A tryptophan on one of the target's strands is the landmark of this site, with the antibody's CDR-H3 lying against it. The target is a coil containing protein from Caudoviricetes, possibly a single domain of it, and the binder is an Fv. Nothing here is measured: every structure and every change in binding is a model's prediction.

Target sequence: MSKWFATISCGNGMTKWELIEEPDYDSAEKWAREDCIDFASSYGYYQDLDHFGDYDQLYREDSWCDGEEDYMDIAELDYFVVEYDPEEHDGYL

Starting Fv: VH: EVQLVESGGGLVQPGGSLRLSCVASGFTFSRNSMNWVRQAPGKGLEWLSYILPDGDTTYYADSVKGRFTISRDNAKNSMYLQMNSLRAEDTAVYYCVRRGSYVYLDGDVYLDDSWGQGTLVTVSS VL: DIVMTQSPLSLPVTPGEPASISCRSSQSLTVGSDSFLDWYLQKPGQSPQLLIYLASNRFSGVPDRFSGSGSGTDFTLKISRVEAEDVGVYYCMQPRRGRTFGQGTRLEIK

Backbone model:
């Protein structure tokens, strides 16, 4: 198991940071992607592959837009991981 | 409501040991860094230790390194401080502190910060 | 080890007047656009409470009369109009490398 520092963003100014314990980069990146989707869902964003077909985009209906039917606000998944460095990363944790 | 309840403080002799506990509620304990901070009578604050959500990544102030051990049990929403080889200078109120990660939302940044009431440890003959 | 130095250490203030507390770090607290500097207040007989984080962001419930500024190694907490409830000890704290407090500034009503 190695330790990774994840930046978890879905665009539009939604960003957090997580410490991840995973055996390799690919596993850590997969974890970060799944957590990014979950993070965004807490704010009403969801995947809709049947509707839009873009694996890395999330959608939210913008309910404050009076007079616009089916308006969707789009967020991009924007996550990445690096090897954990306490000197660089503990301030965020 | 976020609550942090420390326990385990008391009177102990120099060279003795004591284990402090902190039971947390009202937030996702397993996703938050947990911390111990102390304050000697009439003195300032000292950040002693923290433990990250993984339960394995820790930091200790030089004043306690090698003598104190922080741990957590995410299933019990609890954090602990094992204090060994206690000295008179370890006499203080010990605070359990929650400090969440920063979260940016719509250009604003948020941080969760919660403190318990503290538990008194007195190291004296 | 990042050393945090506050001034003044004692700050008597007339109610309604402004107050300013300085904090200097021995190393830069700035990473990119983020300055890792927090301000805490400990009122008499209470646990410390967070006032400001990331140099300038007010914590939930903190009145508008509190503001933080600065970057790099020099930071300032300002109170635009001091009220009686503001009495206590103010600490700066850096969480960038380890976590260390300044020595505290005691604010008193004169």
């Amino acid at each position: 198991m190695s330790k990774w520092f994840a930046t978890i963003s879905c665009g539009n100014g939604m960003t957090k940071w997580e410490l991840i314990e995973e055996p390799d980069y690919d596993s850590a990146e997969k974890w970060a992607r799944e957590d990014c989707i979950d993070f965004a869902s807490s704010y009403g964003y969801y995947q809709d592959l049947d509707h839009f077909g873009d694996y890395d985009q999330l959608y939210r209906e913008d309910s404050w837009c009076d007079g616009e039917e089916d308006y969707m606000d789009i967020a991009e998944l924007d996550y990445f991981v690096v090897e954990y460095d306490p000197e660089e990363h503990d301030g965020y944790l | 409501e976020v609550q942090l309840v420390e326990s385990g403080g008391g009177l102990v002799q120099p060279g003795g040991s004591l284990r402090l506990s902190c039971v947390a509620s009202g937030f996702t304990f397993s996703r938050n860094s947990m911390n111990w901070v102390r304050q000697a009578p009439g003195k300032g604050l000292e950040w002693l230790s923290y433990i990250l959500p993984d339960g394995d990544t820790t930091y200790y102030a030089d004043s306690v390194k090698g003598r104190f051990t922080i741990s957590r049990d995410n299933a019990k929403n609890s954090m602990y401080l094992q204090m060994n080889s206690l000295r008179a200078e370890d006499t203080a109120v010990y605070y359990c502190v929650r400090r969440g990660s920063y979260v940016y939302l719509d250009g604003d940044v948020y941080l969760d910060d919660s403190w318990g009431q503290g538990t008194l440890v007195t190291v004296s003959s | 080890d990042i050393v945090m130095t506050q001034s003044p250490l004692s700050l008597p203030v007339t109610p309604g007047e402004p107050a300013s507390i300085s904090c200097r770090s021995s190393q830069s607290l700035t990473v990119g656009s983020d300055s890792f500097l927090d301000w805490y207040l400990q009122k008499p007989g209470q646990s410390p409470q967070l006032l400001i984080y990331l140099a300038s962001n007010r914590f939930s419930g903190v009145p508008d009369r509190f503001s933080g500024s600065g970057s790099g190694t020099d930071f300032t907490l300002k109170i635009s109009r001091v009220e009686a409830e503001d009495v206590g000890v103010y600490y700066c704290m850096q969480p960038r490398r380890g976590r260390t407090f300044g020595q505290g500034t005691r604010l008193e009503i004169k």

Numbering runs sequentially along each chain. Binder residues carry VH or VL, and the landmark is target W17. Each mutant is built from the reference, the best design so far, and compared with it.

## Mutant 1: VL V31Y/F36V

In CDR-L1, VL V31 grazes target Y92, while VL F36 rests on target G91 and Y92. Predicted direction of binding: downward. The mutant has no reliable pose. Valine may be too short to replace the ring, though the new tyrosine could also interfere.

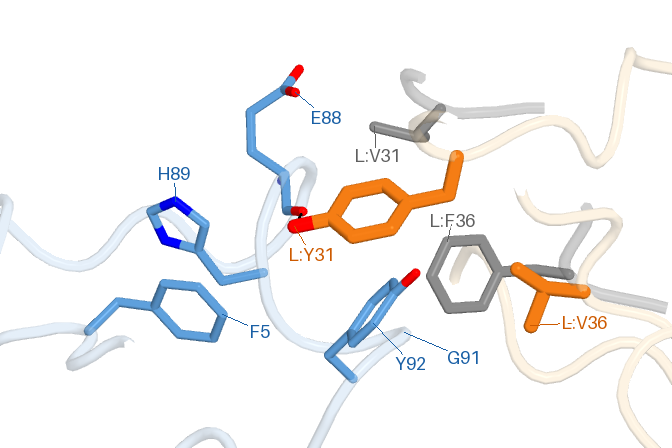
VL V31Y/F36V near target E88, G91 and Y92, with old side chains gray, new ones orange and the target blue. Each close-up shows one of several predicted models, with close polar atoms joined by dashes; the description keeps to bonds found in a majority of the models.

## Mutant 2: VH L105R, VL D34Y

VH L105 in CDR-H3 touches target M14, and VL D34 in CDR-L1 hydrogen-bonds to target Y92. This mutant is the weaker predicted binder. Its placement is uncertain, but a charged arginine plausibly suits a nonpolar patch poorly.

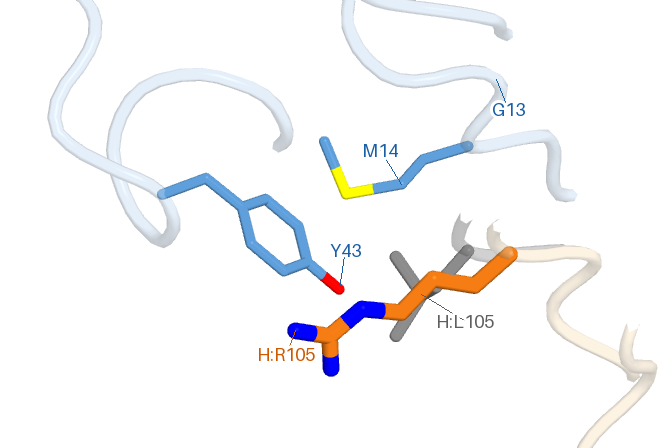
VH L105R beside target G13, M14 and Y43.

## Mutant 3: VH S33N, VL D34Y

VH S33 in CDR-H1 just reaches target L93, and VL D34 again gives up its place against target Y92. The edits leave the modelled hold looser, with no dependable pose. Both mutants with VL D34Y fall behind, hinting that a ring is too bulky there.

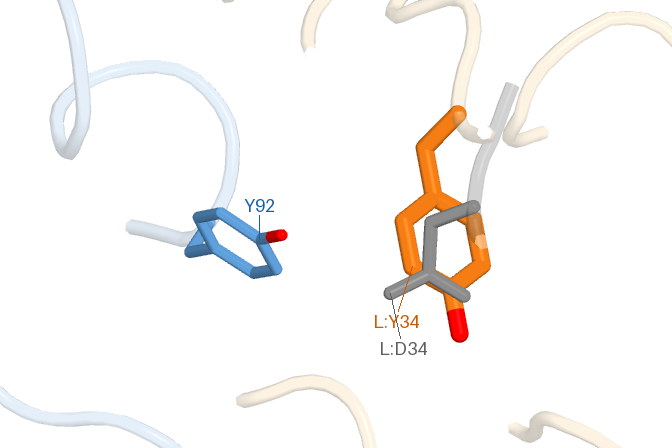
VL D34Y beside target Y92.

## Mutant 4: VH D106F, VL D34N

VH D106 in CDR-H3 skims target N12 and G13, and VL D34 bonds to target Y92. Predicted binding moves sharply upward, and this becomes the reference.

VH F106 lies against target N12, M14 and Y43 and forms a backbone hydrogen bond with G13. VH L105 shifts from target M14 to F39, while VL N34 only brushes target Y92. Burying a ring probably helps, as may shedding negative charge against an acidic target.

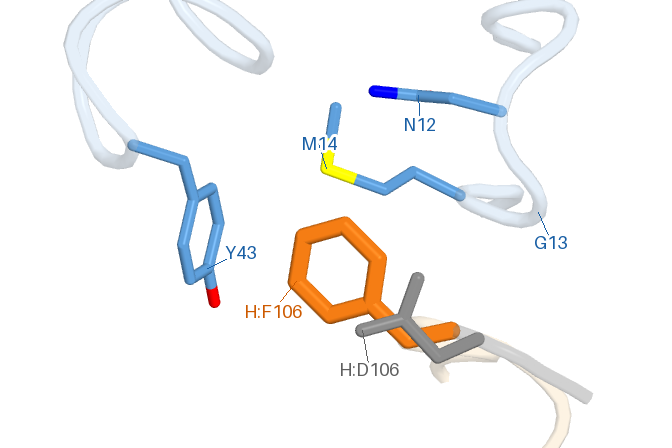
VH D106F among target N12, G13, M14 and Y43.

## Mutant 5: VH Y104G, VL R99K

VH Y104 covers target T15 and W17 and pairs with the T15 backbone. VL R99 in CDR-L3 hydrogen-bonds to the backbone of target L93. The mutant is by far the weaker predicted binder and cannot be placed reliably. Glycine removes the ring and may loosen the loop, while lysine offers less hydrogen bonding than arginine.

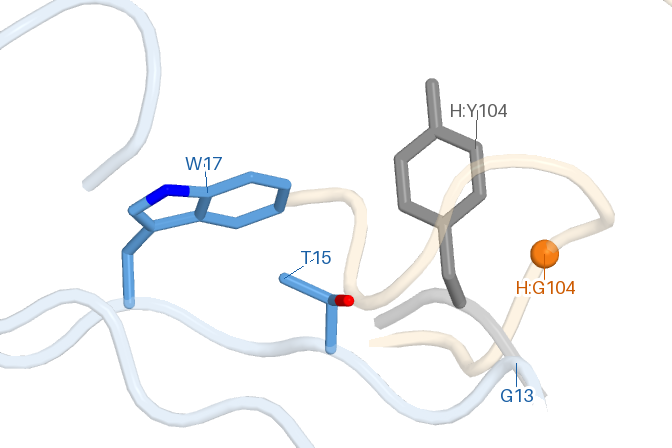
VH Y104G, laid onto the reference pose, near target G13, T15 and W17.

## Mutant 6: VH L52F/S101R

VH L52 in CDR-H2 sits on target L19 and L93, and VH S101 in CDR-H3 lightly touches target W17, Y92 and L93. The modelled hold becomes much looser. No clear pose emerges, but both replacements are larger, so crowding is plausible.

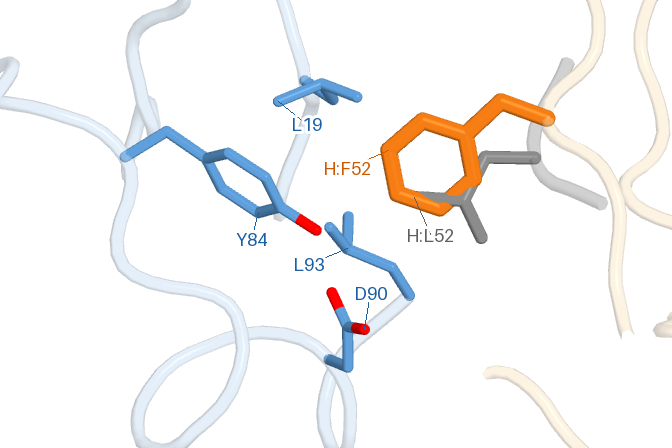
VH L52F, laid onto the reference pose, near target L19, Y84, D90 and L93.

## Mutant 7: VH S33L/D54F/S101G/Y102L

VH S33 and S101 make only glancing contacts, both with target L93 among them. VH D54 in CDR-H2 forms a salt bridge with target K3 but sits near the like-charged E21. VH Y102 lies on target W17 and Y92. Predicted direction of binding: upward, so all four edits carry forward.

VH L33 now meets target L93, and VH F54 spreads across target K3, L19, I20 and E21. VH L102 keeps the aromatic partners and adds a backbone bond to target Y92, while VH G101 makes little contact. Broader nonpolar contact and less repulsion probably outweigh the lost salt bridge, though no edit can be credited alone.

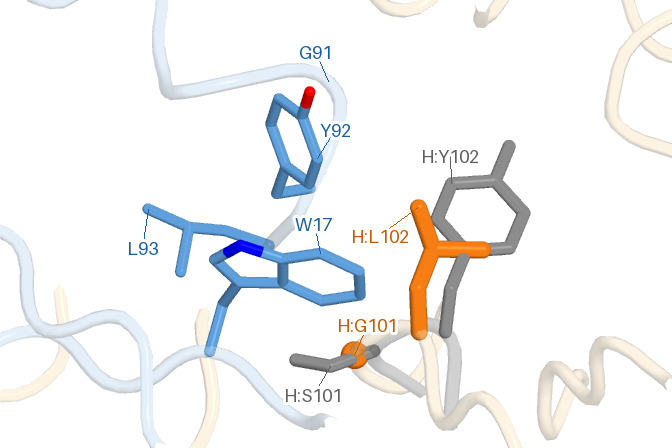
VH Y102L/S101G beside target W17, G91, Y92 and L93.

## Mutant 8: VL V31W/F36Y

VL V31 brushes target E88 and Y92, and VL F36 covers target G91 and Y92. This mutant is a much weaker predicted binder, with an unresolved pose. As in mutant 1, a ring at VL 31 accompanies a change at VL 36, so their effects remain entangled.

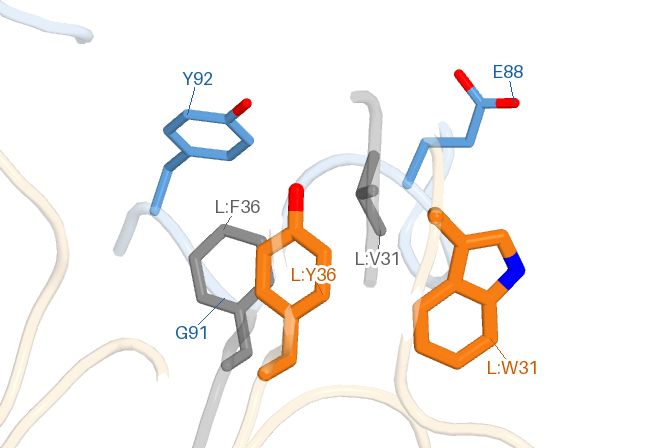
VL F36Y/V31W, laid onto the reference pose, near target E88, G91 and Y92.

## Mutant 9: VH L52R/V103I

VH L52 now contacts target K3, L19 and Y84, and VH V103 touches target F39. The edits leave the modelled hold far looser.

VH R52 gains a hydrogen bond to target Y84 and a salt bridge with D90, but loses K3. VH Y50 stops packing against target D90, while VH I103 keeps F39. The new polar bonds may not repay the cost of burying a long, charged side chain.

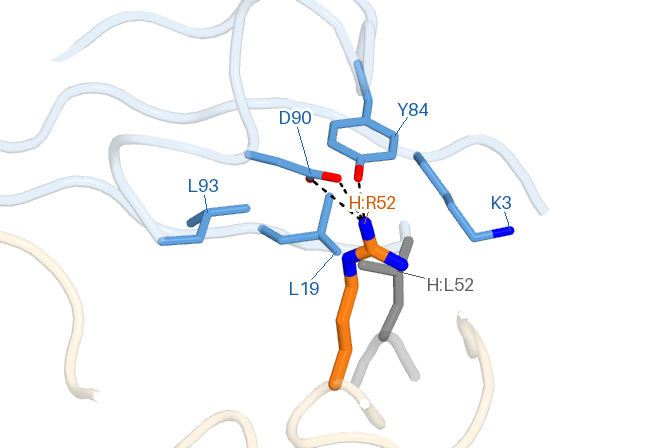
VH L52R among target K3, L19, Y84, D90 and L93.

## Mutant 10: VH L102I, VL F36R

VH L102 touches target W17 and Y92 and bonds to the Y92 backbone. VL F36 rests on target G91 and Y92. Predicted binding heads steeply downward.

VH I102 retains only target W17. VL R36 keeps target Y92 and trades G91 for a bond to the E88 backbone. VH Y104 and F106 lose their backbone bonds to the target, suggesting that isoleucine's branching near the main chain displaces CDR-H3, although the arginine may contribute.

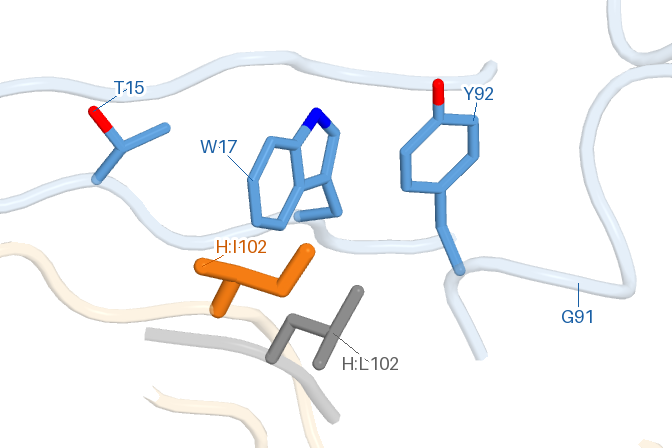
VH L102I near target T15, W17, G91 and Y92.

## Mutant 11: VH D108E/V109L

Neither of these CDR-H3 residues makes lasting contact with the target. The mutant is the stronger predicted binder and becomes the reference.

The new side chains also stay clear. Nearby, however, VH V103 gains target K16, VH F106 settles against target Y43, and VH G107 forms a backbone bond with target G13. The effect is presumably indirect, through loop shape.

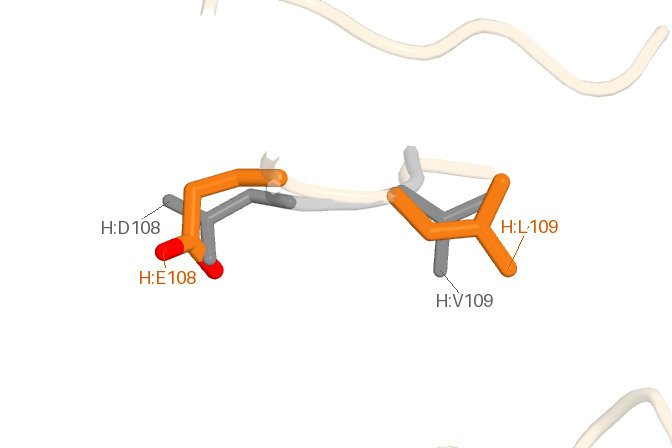
VH D108E/V109L, with no target residue close enough to draw.

## Mutant 12: VH L33S/F54M

VH L33 touches target L93, and VH F54 spans target K3, L19, I20 and E21. The modelled hold comes out much looser. Neither replacement keeps a steady contact, VH R31 leaves target W31, and VH L52 leaves target K3 and Y84. The leucine and ring together seem to seat this side of the Fv.

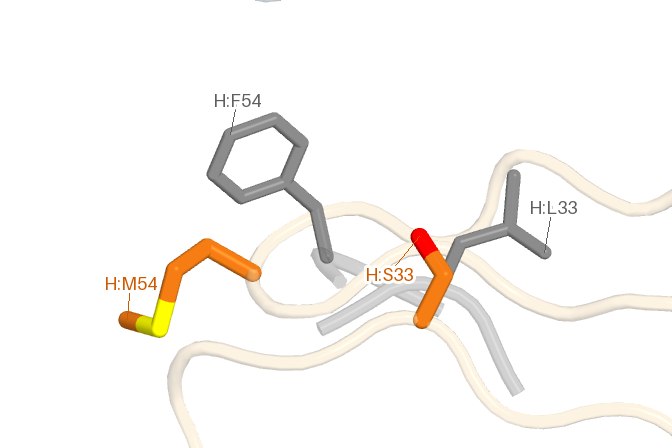
VH F54M/L33S, with the old binder laid onto the new pose and no target residue near enough to draw.

## Mutant 13: VH V103Y/F106Q

VH V103 contacts target K16 and F39, while VH F106 lies on target N12, M14 and Y43. Predicted direction of binding: strongly downward.

VH Q106 bonds through its backbone to target N12 and G13 but loses the ring's packing. VH Y103 keeps target K16, yet both it and VH L105 lose F39. Backbone bonds apparently cannot replace this nonpolar contact.

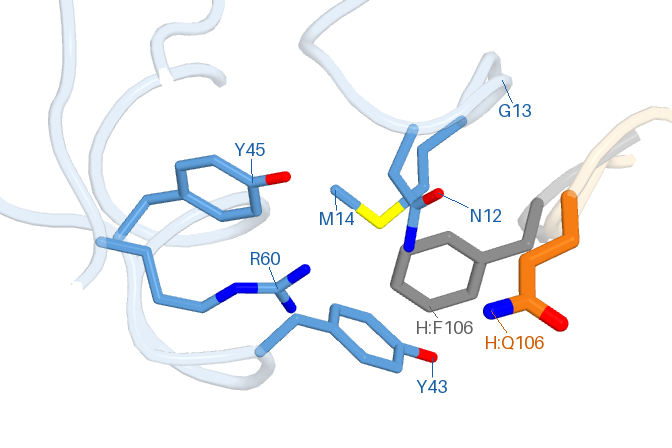
VH F106Q near target N12, G13, M14 and Y43.

## Mutant 14: VH F106V, VL R96H

VH F106 occupies the target M14 and Y43 patch, and VL R96 in CDR-L3 grazes target P86, E87 and D90. The result is a far weaker predicted binder.

VL H96 bonds to the target E87 backbone, but VH V106 has no stable contact and VH G107 loses its bond to target G13. Valine is nonpolar but probably too short.

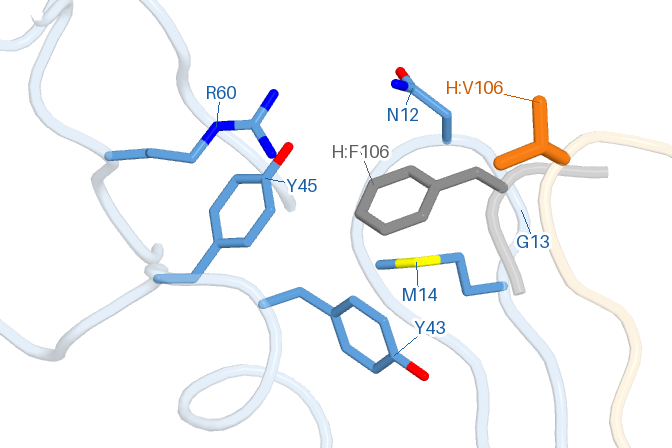
VH F106V near target N12, G13, M14 and Y43.

## Mutant 15: VH F54D/F106D, VL F59A/R99H

VH F54 and F106 cover the patches around target L19 and M14, respectively. VL F59 in CDR-L2 has no steady partner, and VL R99 bonds to the backbones of target D90 and L93. The edits leave the modelled hold far looser, without a trustworthy pose. Returning both VH rings to aspartate likely costs packing and restores repulsion, though the VL edits may add to it.

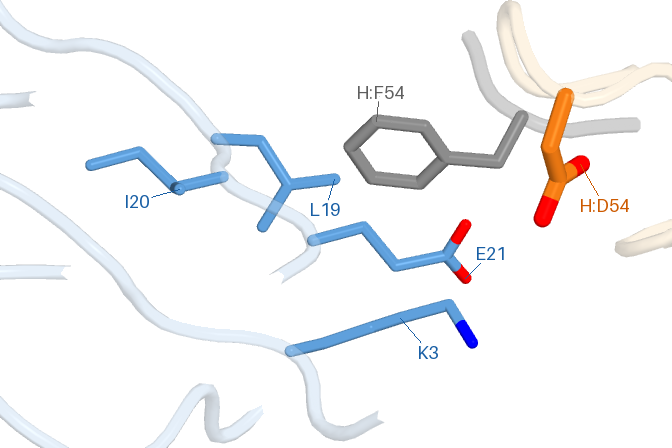
VH F54D, laid onto the reference pose, near target K3, L19, I20 and E21.

## Mutant 16: VH F54D/L102Y

VH F54 lies across the target L19 patch and VH L102 touches target W17 and Y92; both revert to their starting residues. Predicted binding moves downward.

VH Y102 keeps the same partners. VH D54 regains its salt bridge with target K3 and its unfavorable approach to E21, while VH D56 loses its own bridge to K3. The changed contacts point more toward VH 54 than VH 102.

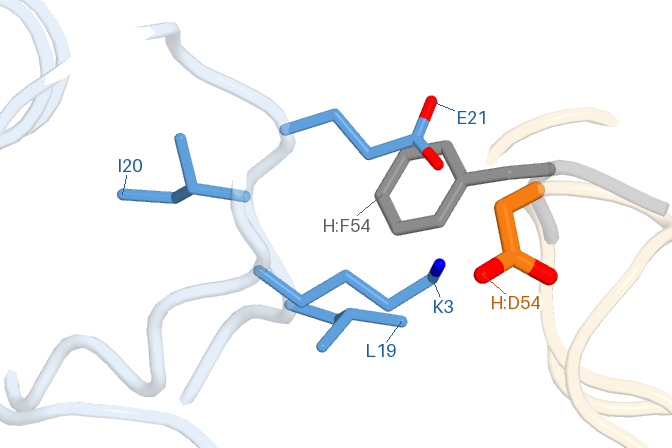
VH F54D beside target K3, L19, I20 and E21.

## Mutant 17: VH R99G/G101Y

In CDR-H3, VH R99 hydrogen-bonds to the target G91 backbone, and VH G101 has no persistent contact. This mutant is much the weaker predicted binder, and its pose is uncertain. It removes the arginine's bonding group and, like mutant 6, puts bulk at VH 101, where room may be scarce.

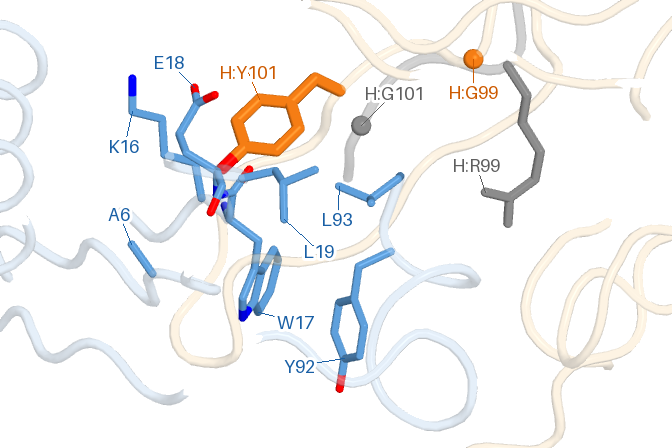
VH G101Y/R99G, laid onto the reference pose, near target W17, L19, Y92 and L93.

## Mutant 18: VH D56S/F106H

VH D56 in CDR-H2 bridges to target K3 while lying near E21, and VH F106 packs against target N12, M14 and Y43. The modelled hold is far looser, with no settled placement. Histidine may be too polar for this patch, and serine cannot form the salt bridge.

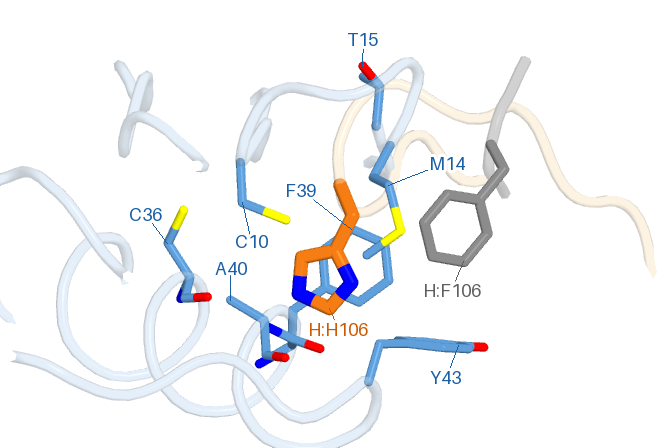
VH F106H, laid onto the reference pose, near target M14, T15, F39 and Y43.

## What the predictions favor

The best design is mutant 11, carrying VH S33L/D54F/S101G/Y102L/D106F/D108E/V109L and VL D34N. It has a confidently modelled interface and far better predicted binding than the start.

Final Fv: VH: EVQLVESGGGLVQPGGSLRLSCVASGFTFSRNLMNWVRQAPGKGLEWLSYILPFGDTTYYADSVKGRFTISRDNAKNSMYLQMNSLRAEDTAVYYCVRRGGLVYLFGELYLDDSWGQGTLVTVSS VL: DIVMTQSPLSLPVTPGEPASISCRSSQSLTVGSNSFLDWYLQKPGQSPQLLIYLASNRFSGVPDRFSGSGSGTDFTLKISRVEAEDVGVYYCMQPRRGRTFGQGTRLEIK

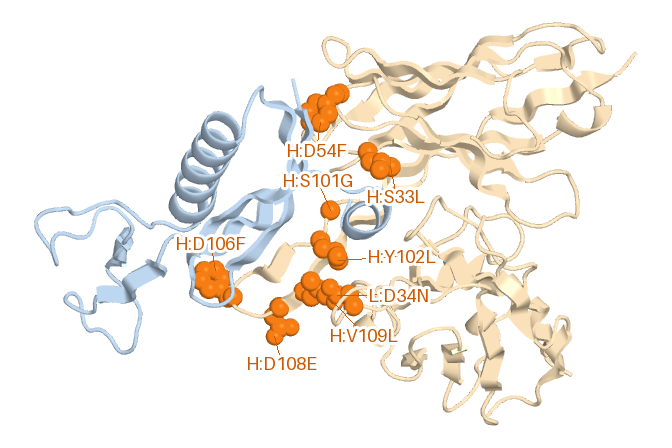
The final complex, with the target pale blue, the binder pale orange and side chains that differ from the start as orange spheres.

Every edit is tested in combination, so preferences at single positions are inferences. The clearest is for phenylalanine at VH 106, against target M14 and Y43, and at VH 54, across target K3, L19, I20 and E21. Every mutant that replaces either ring is predicted to bind less well.

Between them, the predictions favor a CDR-H3 that pairs its backbone with target G13 and T15. It presents VH L102 and Y104 to target W17, and the aliphatic VH V103 and L105 to target F39. VH 101 is best kept small, and VH E108 and L109 seem to support the loop without touching the target.

Leucine suits VH 33, against target L93, and VH 52, against target L19 and Y84. Around target D90 to L93, the favored design keeps the ring of VL F36 and hydrogen bonds from VL N34, VH Y50 and the arginines at VH 99 and VL 99. Salt bridges join VH R31 to target E18 and D35, VH D56 to target K3, and VL R97 to target E87.

The predictions argue against bulky rings at VL 31 and 34, extra size at VH 52 and 101, and trading nonpolar contact for charge, even on so acidic a target.